# Fitting a nanobody to a carrier domain

The site on this carrier domain-containing protein from Eubacteriales mixes greasy side chains with polar ones across helices and loops. A binder must cover the former without leaving the latter buried and short of hydrogen-bond partners.

Target: MEEKIKKIVQMALEEVNEDADEVIEYGENTALFGKGEGMDSFSFVTLISNIEEQIQEQFGKEVYLVSDQVYEKKYNPFATIGSLEKYIAEQVQEEA

Starting nanobody: QVQLVESGGGLVQAGGSLRLSCVVSGSDFSEYDKGWYRQAPGKQRELVAAIYSDGRINYVDSVKGRFTISKDNAKKTVYLQMNSLKPEDTADYFCNLIKLDEFVILVWGQGTQVTVSS

Structure prediction before any mutation:
């Protein structure tokens, strides 16, 4: 499961990078966004959309990663790639 | 809560024009990055045009020179002027707002259908 999630995120990031002026390299501590020098807003939206599609294809589950639930978490799921992967794992298991 | 309502879709012949509107309720309209996405049946949702809160504008290559994104801060409205429409532009069109800050705020409209007949 964790290896599937890592591959999903890695592939989705690679797809975003194909069309991006600024490439974001995969890494557990890689920041997903920050003020002024972070991931482009629409690259982020596209990344999330691609991940959600892959979750549907590989786990048969429909998840919405950016929702009111996110506000209620004790951590920021979108701070880094690592926190995003943790959040995805939680969503895939809770939706079962 | 921020809500979005798209309008202006419809059926048009190839070569025609449509203007989509996305009316935003709620506060902070000027602070959001604003986008139009589209999704044809069986395909991924794709970015069509974006207008950032700092004024930058971006388009997907397939619509450059044909589509124009704009906004009216006073009316809290985002527009997409679509000219020289082609059958391949047929899709549901969605506006969205995104703000990447301490929190991620992403809001989608419910969409408006554009059908371009040959």
């Amino acid at each position: 499961m964790e290896e599937k999630i890592k591959k999903i995120v890695q592939m989705a990031l690679e797809e975003v990078n194909e069309d991006a002026d600024e490439v974001i390299e995969y890494g557990e501590n890689t920041a997903l966004f920050g003020k002024g020098e972070g991931m482009d807003s629409f690259s982020f939206v596209t990344l999330i959309s691609n991940i959600e599609e892959q979750i549907q294809e590989q786990f048969g589950k429909e998840v919405y990663l950016v929702s009111d639930q996110v506000y209620e978490k004790k951590y920021n799921p979108f701070a880094t790639i690592g926190s995003l992967e943790k959040y995805i794992a939680e969503q895939v298991q809770e939706e079962a | 809560q921020v809500q979005l309502v798209e309008s202006g879709g419809g059926l048009v012949q190839a070569g025609g024009s449509l203007r989509l509107s996305c009316v935003v309720s709620g506060s902070d309209f000027s602070e959001y990055d604003k986008g139009w996405y589209r999704q044809a049946p069986g395909k991924q949702r794709e970015l069509v045009a974006a207008i950032y809160s700092d004024g930058r504008i971006n388009y997907v290559d397939s619509v450059k020179g044909r589509f124009t994104i704009s906004k009216d801060n006073a009316k809290k409205t985002v527009y997409l002027q679509m000219n020289s429409l082609k059958p391949e532009d047929t899709a549901d069109y969605f506006c969205n707002l995104i703000k990447l800050d301490e929190f991620v705020i992403l809001v989608w409209g419910q969409g408006t259908q554009v059908t371009v007949s040959s």

Numbering runs sequentially along each chain, not by an antibody scheme. All structures and outcomes here are computed, and none has been tested experimentally.

At the start, the nanobody's framework, CDR1 and CDR2 surround target F42, while CDR3 reaches toward target F33, F44, V66 and Y71. Each trial alters the incumbent, the best design so far, and is compared with it. Residues marked "target" belong to the carrier domain, and all others to the nanobody.

## Around target F42 and along CDR3

Trial 1 makes D33I+Y52N+L100Y. D33 hydrogen-bonds to target S41, Y52 to target D40, and L100 lies against target F33, S41 and F44. Predicted binding is far weaker. No reliable pose emerges, so the loss of two polar anchors is only a plausible cause.

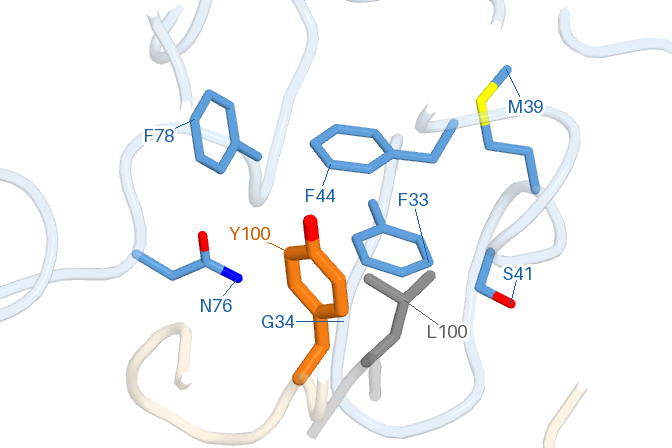
L100Y near target F33, S41 and F44, with the old side chain gray, the new one orange and target residues blue. Here and below, any dashes link polar atoms that lie close in one sampled model; a bond that most other predictions lack is treated as absent in the text.

Trial 2, I98P+V104H, changes residues that touch target S41, F42, F44 and V45 (I98) and target F33, F44, V66 and F78 (V104). The variant is a poorer predicted binder. Its placement is uncertain, but proline may distort the strand, and polar histidine may suit these oily neighbors badly.

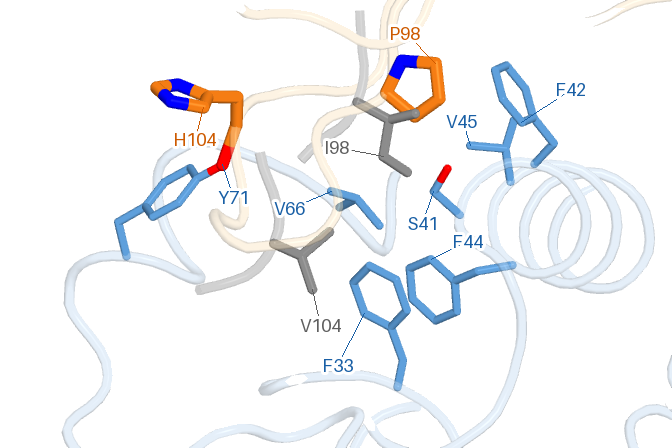
I98P+V104H among target F33, F42, F44 and V66.

In trial 3, D33Y+G35D replaces the partner of target S41 and a glycine that grazes target F42. The pair is predicted to diminish binding sharply. Without a trustworthy pose, one can only suspect that added bulk and charge crowd that phenyl ring.

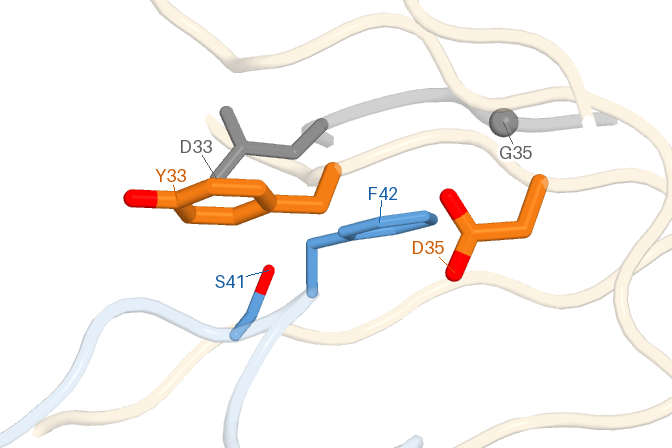
D33Y+G35D beside target S41 and F42.

Trial 4 combines Y52N+V104Y, altering the tyrosine on target D40 and F42 and the valine among target F33, F44, V66 and F78. It is inferior by the score. N52 only brushes target F42, Y104 shifts to target V70 and N76, and hydrogen bonds to target D40, S41 and T46 disappear. Asparagine seems too short for its place, and tyrosine too large.

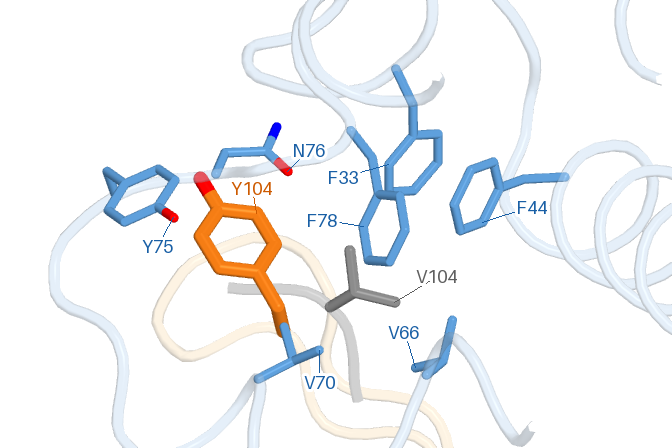
V104Y with target F44, V66, V70 and N76.

Trial 5 trims two CDR3 residues with I98V+I105V. I98 touches target S41, F42, F44 and V45, while I105 has no lasting contact. Predicted binding is stronger, and this design becomes the incumbent. V98 keeps all its partners except target F44, and V105 skims target Y71. The contacts do not explain the gain, though smaller side chains might let the loop settle more easily.

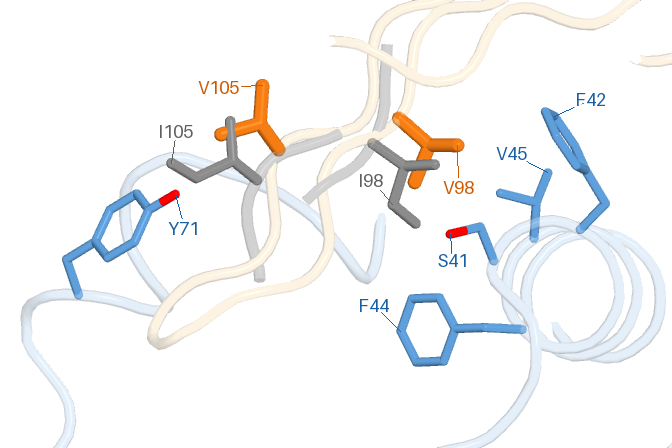
I98V+I105V near target F42, V45 and Y71.

Trial 6 is D33I+A50V+L100N. D33 bonds to target S41, A50 rests on target F42, and L100 meets target F33, S41 and F44. The result is a much poorer predicted binder, with no dependable pose. Exchanging polar for greasy at 33, and the reverse at 100, may mismatch both surroundings.

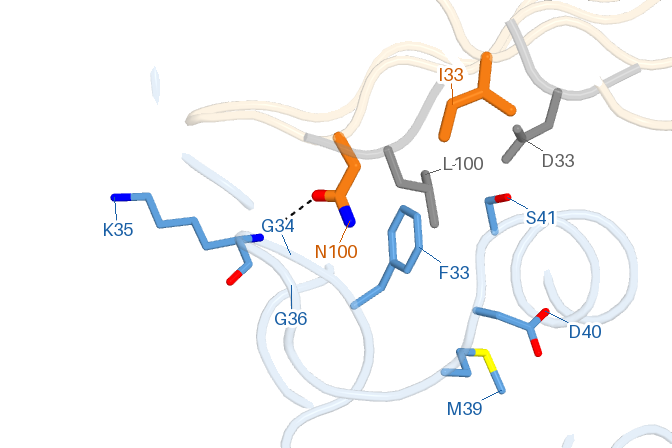
L100N+D33I near target F33, D40 and S41.

## The CDR3 tip and the CDR2 flank

Trial 7 pairs Y52V+F103L, replacing the rings that contact target D40 and F42 (Y52) and target Y71 (F103). By the score it is far inferior. The complex cannot be placed with confidence, but valine has neither tyrosine's reach nor a hydroxyl for target D40.

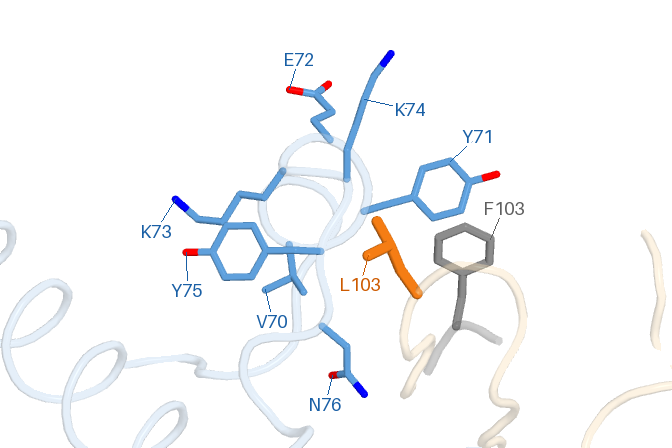
F103L near target V70, Y71 and N76.

Trial 8 tries F103L+V104P. F103 leans on target Y71, and V104 sits among target F33, F44, V66 and F78, its backbone hydrogen-bonded to target Y71. These substitutions are predicted to boost binding and are carried forward. L103 touches target V70 and N76 as well as Y71, P104 keeps valine's contacts, and the E102 backbone gains a bond to target N76. Proline may stiffen the loop while remaining compact and nonpolar. Since F103L appears here too, Y52V becomes the likelier culprit in trial 7.

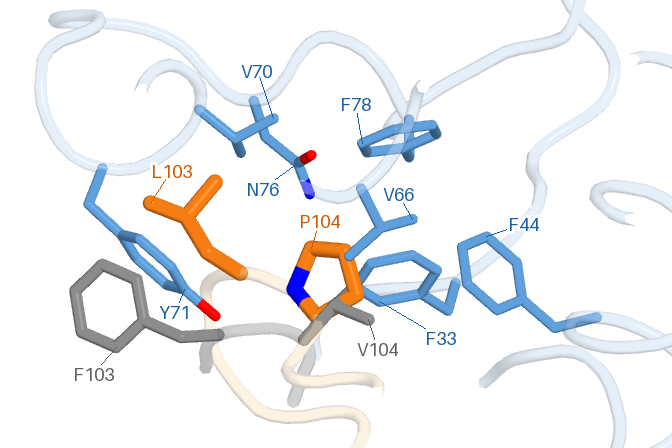
V104P+F103L with target F33, F44, V70 and Y71.

Trial 9 introduces Y52L+E102T. Y52 bonds to target D40 and covers target F42, while E102 bonds through its backbone to target N76. Predicted binding is weaker. T102 preserves that backbone bond, but L52 loses target D40. Although N58 now touches target F42, D33 and Y37 lose their hold on it, suggesting that Y52 helps seat its neighbors.

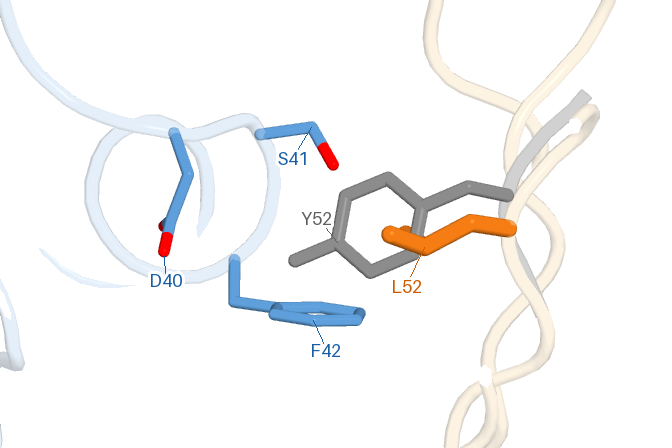
Y52L beside target D40, S41 and F42.

Trial 10, A50W+L100W+P104V, alters the alanine on target F42, the leucine on target F33, S41 and F44, and the proline in the adjoining hydrophobic cluster. This is a far poorer predicted binder. W50 still touches target F42, but W100 leaves target S41 and F44 for target G34 and K35. V104 lacks proline's contacts with target V66 and Y71, and E102 loses its bond to target N76. Valine fitted here earlier, so the bulky tryptophans are the stronger suspects.

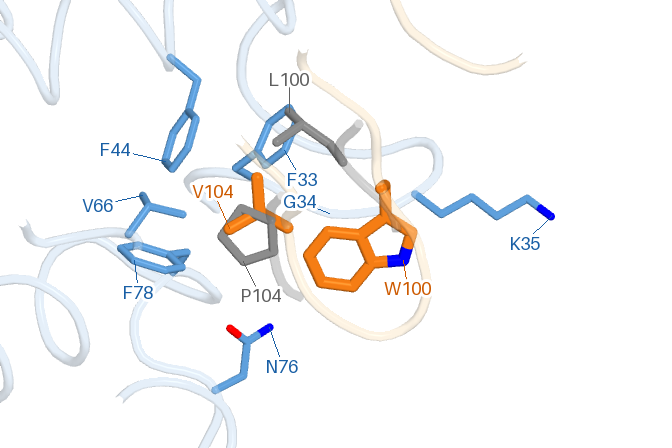
P104V+L100W near target F33, K35, F44 and V66.

Trial 11 makes D28G+L103P+L106I. D28 has no persistent contact, L103 touches target V70, Y71 and N76, and L106 touches target V45 and V66. The variant is superior by the score and takes over as incumbent. G28 remains off the interface, P103 keeps target V70 and Y71, and I106 adds target F44. Contacts with target N76 and D33's packing on target S41 lapse. A stiffer tip and better packing at 106 may outweigh these losses, but no substitution is isolated.

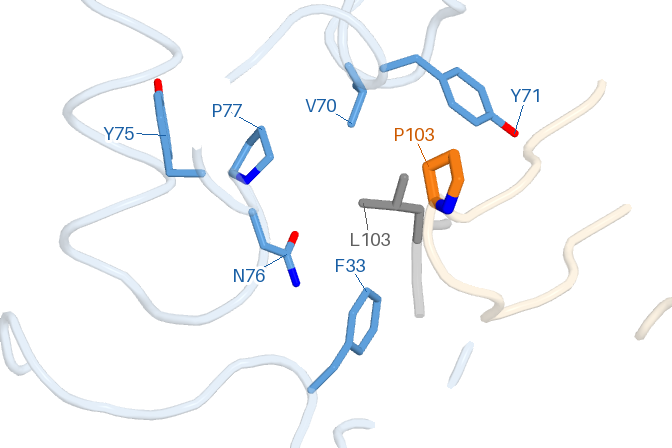
L103P near target V70, Y71 and N76.

## The surface around target F33 and F44

In trial 12, V98R+P104Q changes the valine on target S41, F42 and V45 and the proline on target F33, F44, V66 and F78. Predicted binding is much weaker. No convincing pose results, though burying charged or polar groups against such greasy partners would probably be costly.

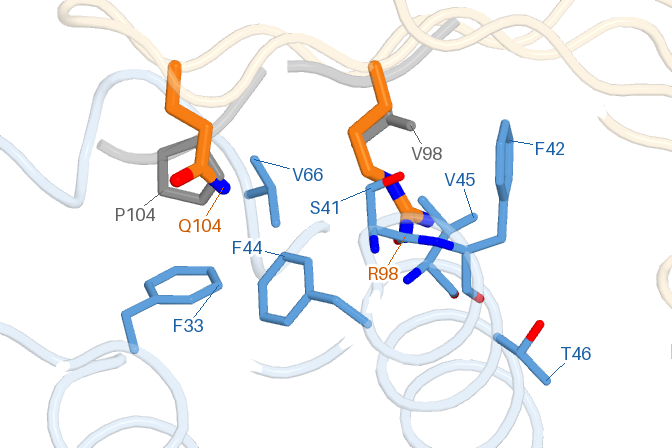
P104Q+V98R, laid onto the earlier design's pose, among target F33, F42, F44 and V45.

Trial 13 brings A50P+V98I+L100R. A50 and V98 both touch target F42, and L100 spans target F33, S41 and F44. Together they are predicted to diminish binding greatly. P50 keeps its contact and I98 adds target F33. R100 bonds to the backbone of target G34 and M39, and E102 bonds to target N76, but both R100 and P104 lack contact with target F44, and P104 also loses target V66. New hydrogen bonds apparently cannot repay the lost hydrophobic packing.

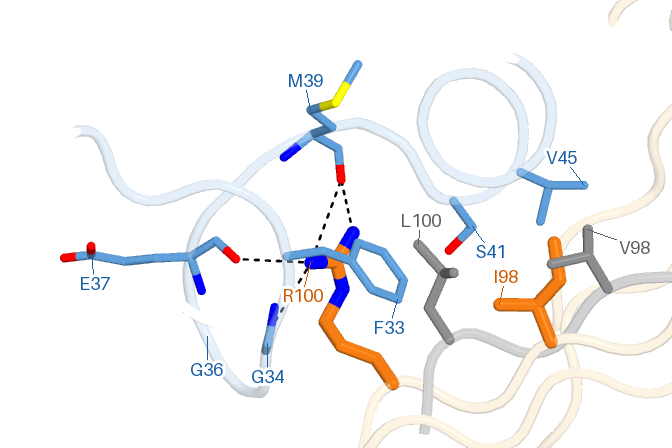
L100R+V98I with target F33, G34, M39 and V45.

Trial 14 is L100Y+I106L, replacing two residues that share target F44, with I106 also on target V45 and V66. It proves inferior by the score. Y100 keeps target F33 but turns toward target G34 and G36, bonding to the latter's backbone. Neither new residue reaches target F44, and P104 loses target V66. Extra contacts from D33 and N96 seem insufficient compensation.

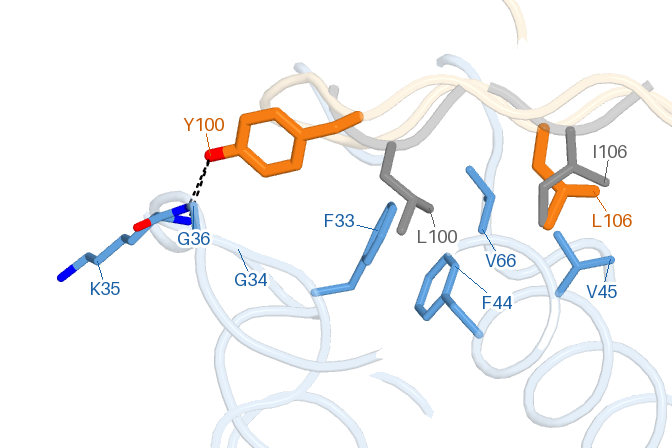
L100Y+I106L near target F33, G36, F44 and V66.

Trial 15 applies Y52W+L100S to the partner of target D40 and the leucine on target F33, S41 and F44. Predicted binding is far weaker. W52 packs against target D40 and F42 but makes no hydrogen bond. S100 bonds to the backbone of target K35 and G36, abandoning target S41 and F44, and P104 again loses target V66. Since small and large replacements both shift this way, leucine's particular shape probably matters.

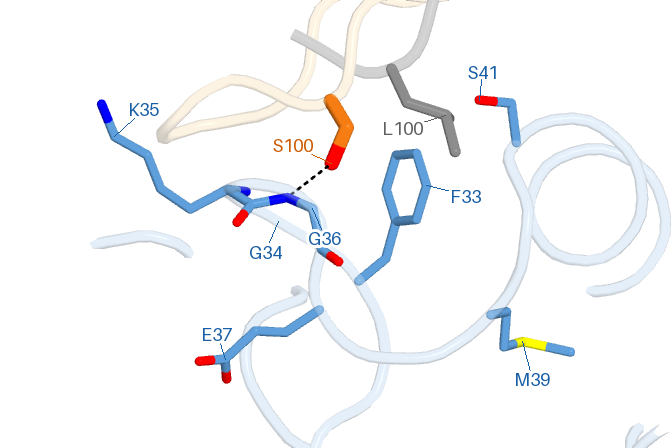
L100S beside target F33, K35 and G36.

Trial 16 combines A50L+V98T+L100F. A50 and V98 flank target F42, and L100 lies on target F33, S41 and F44. The design is a much poorer predicted binder and has no reliable pose. Crowding at 50 or 100, or a buried hydroxyl at 98, could each contribute.

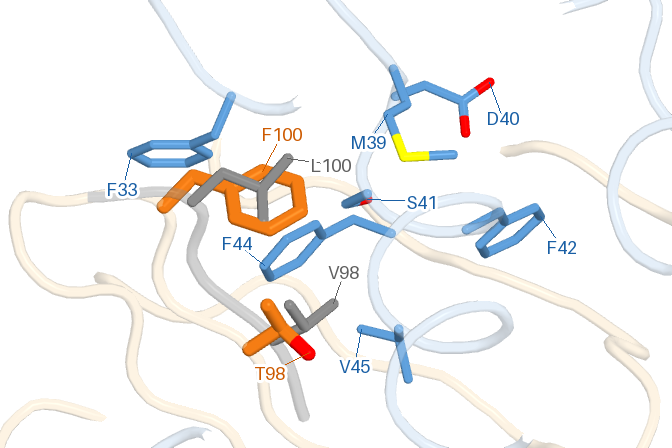
L100F+V98T near target F33, F42, F44 and V45.

## Toward target V45, V66 and Y71

Trial 17, P103F+I106L, restores two starting residues where P103 touches target V70 and Y71 and I106 touches target F44, V45 and V66. The reversal is predicted to diminish binding. F103 trades target V70 for N76, and L106 again misses target F44, although D33 regains packing on target S41. This suggests that D28G alone does not account for trial 11's gain.

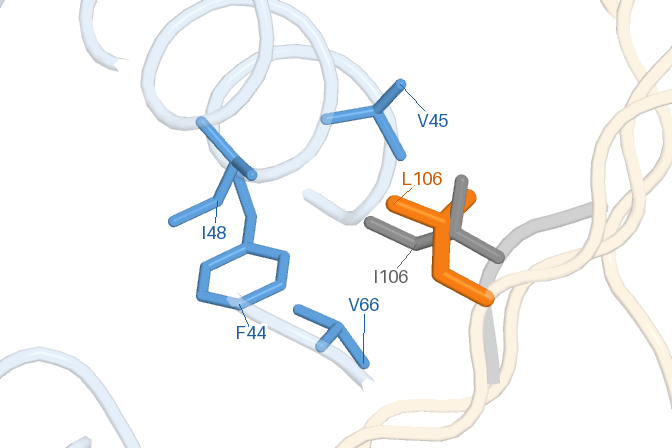
I106L with target F44, V45, I48 and V66.

Trial 18 makes E102P+I106E. E102 barely reaches target N76, whereas I106 rests on target F44, V45 and V66. Predicted binding is weaker. P102 grazes target G34, E106 keeps only target V66, and P103 loses target V70, while D33 again packs on target S41. A carboxylate is probably a poor cover for this nonpolar patch.

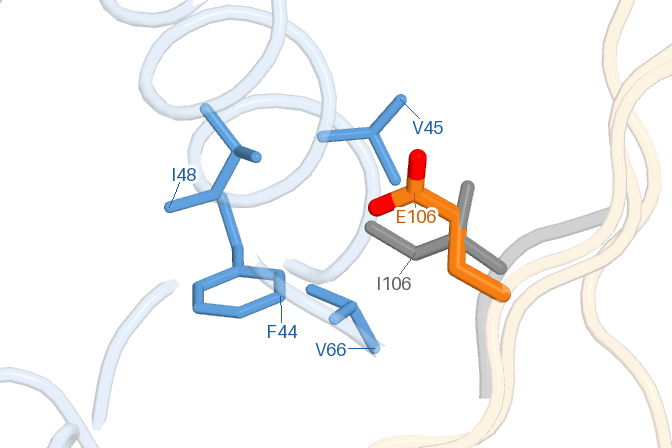
I106E beside target F44, V45, I48 and V66.

## What this target wants

The best design comes from trial 11 and carries D28G+I98V+F103P+V104P+I105V+L106I. It is a far better predicted binder than the start, although its modelled interface is only moderately confident.

Final nanobody: QVQLVESGGGLVQAGGSLRLSCVVSGSGFSEYDKGWYRQAPGKQRELVAAIYSDGRINYVDSVKGRFTISKDNAKKTVYLQMNSLKPEDTADYFCNLVKLDEPPVIVWGQGTQVTVSS

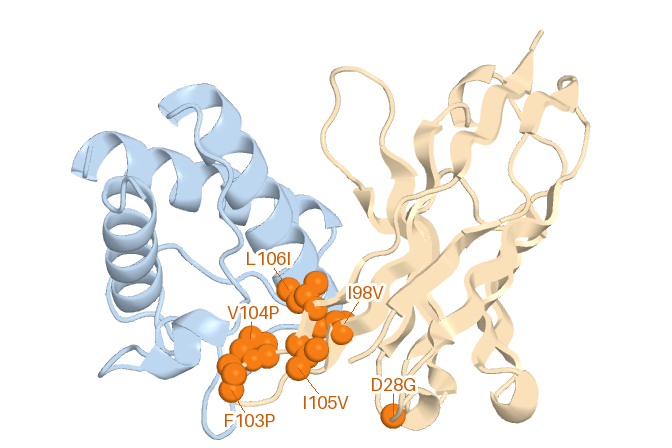
The whole final complex, with the target pale blue, the nanobody pale orange and side chains that differ from the start as orange spheres.

The predictions favor keeping the setting around target F42: Y37, L47, a small A50, and D33 and Y52, which also hydrogen-bond to target S41 and D40. In the framework, Y37 bonds to target T46 and the backbone of target F42, Q39 bonds to target E53, and W108 covers target V45.

In CDR3 they favor compact nonpolar side chains: V98 on target F42 and V45, L100 on target F33 and F44, P103 on target V70 and Y71, P104 among target F33, F44, V66 and F78, and I106 on target F44, V45 and V66.

They disfavor replacing D33, Y52 or L100, enlarging A50, putting aromatics at 104, and placing polar or charged groups at 98, 104 or 106. Because substitutions always come in groups here, these preferences are inferred from recurring patterns. The clearest is that extra hydrogen bonds to the target's loop around G34 do not make up, in the predictions, for lost packing on target F44 and V66.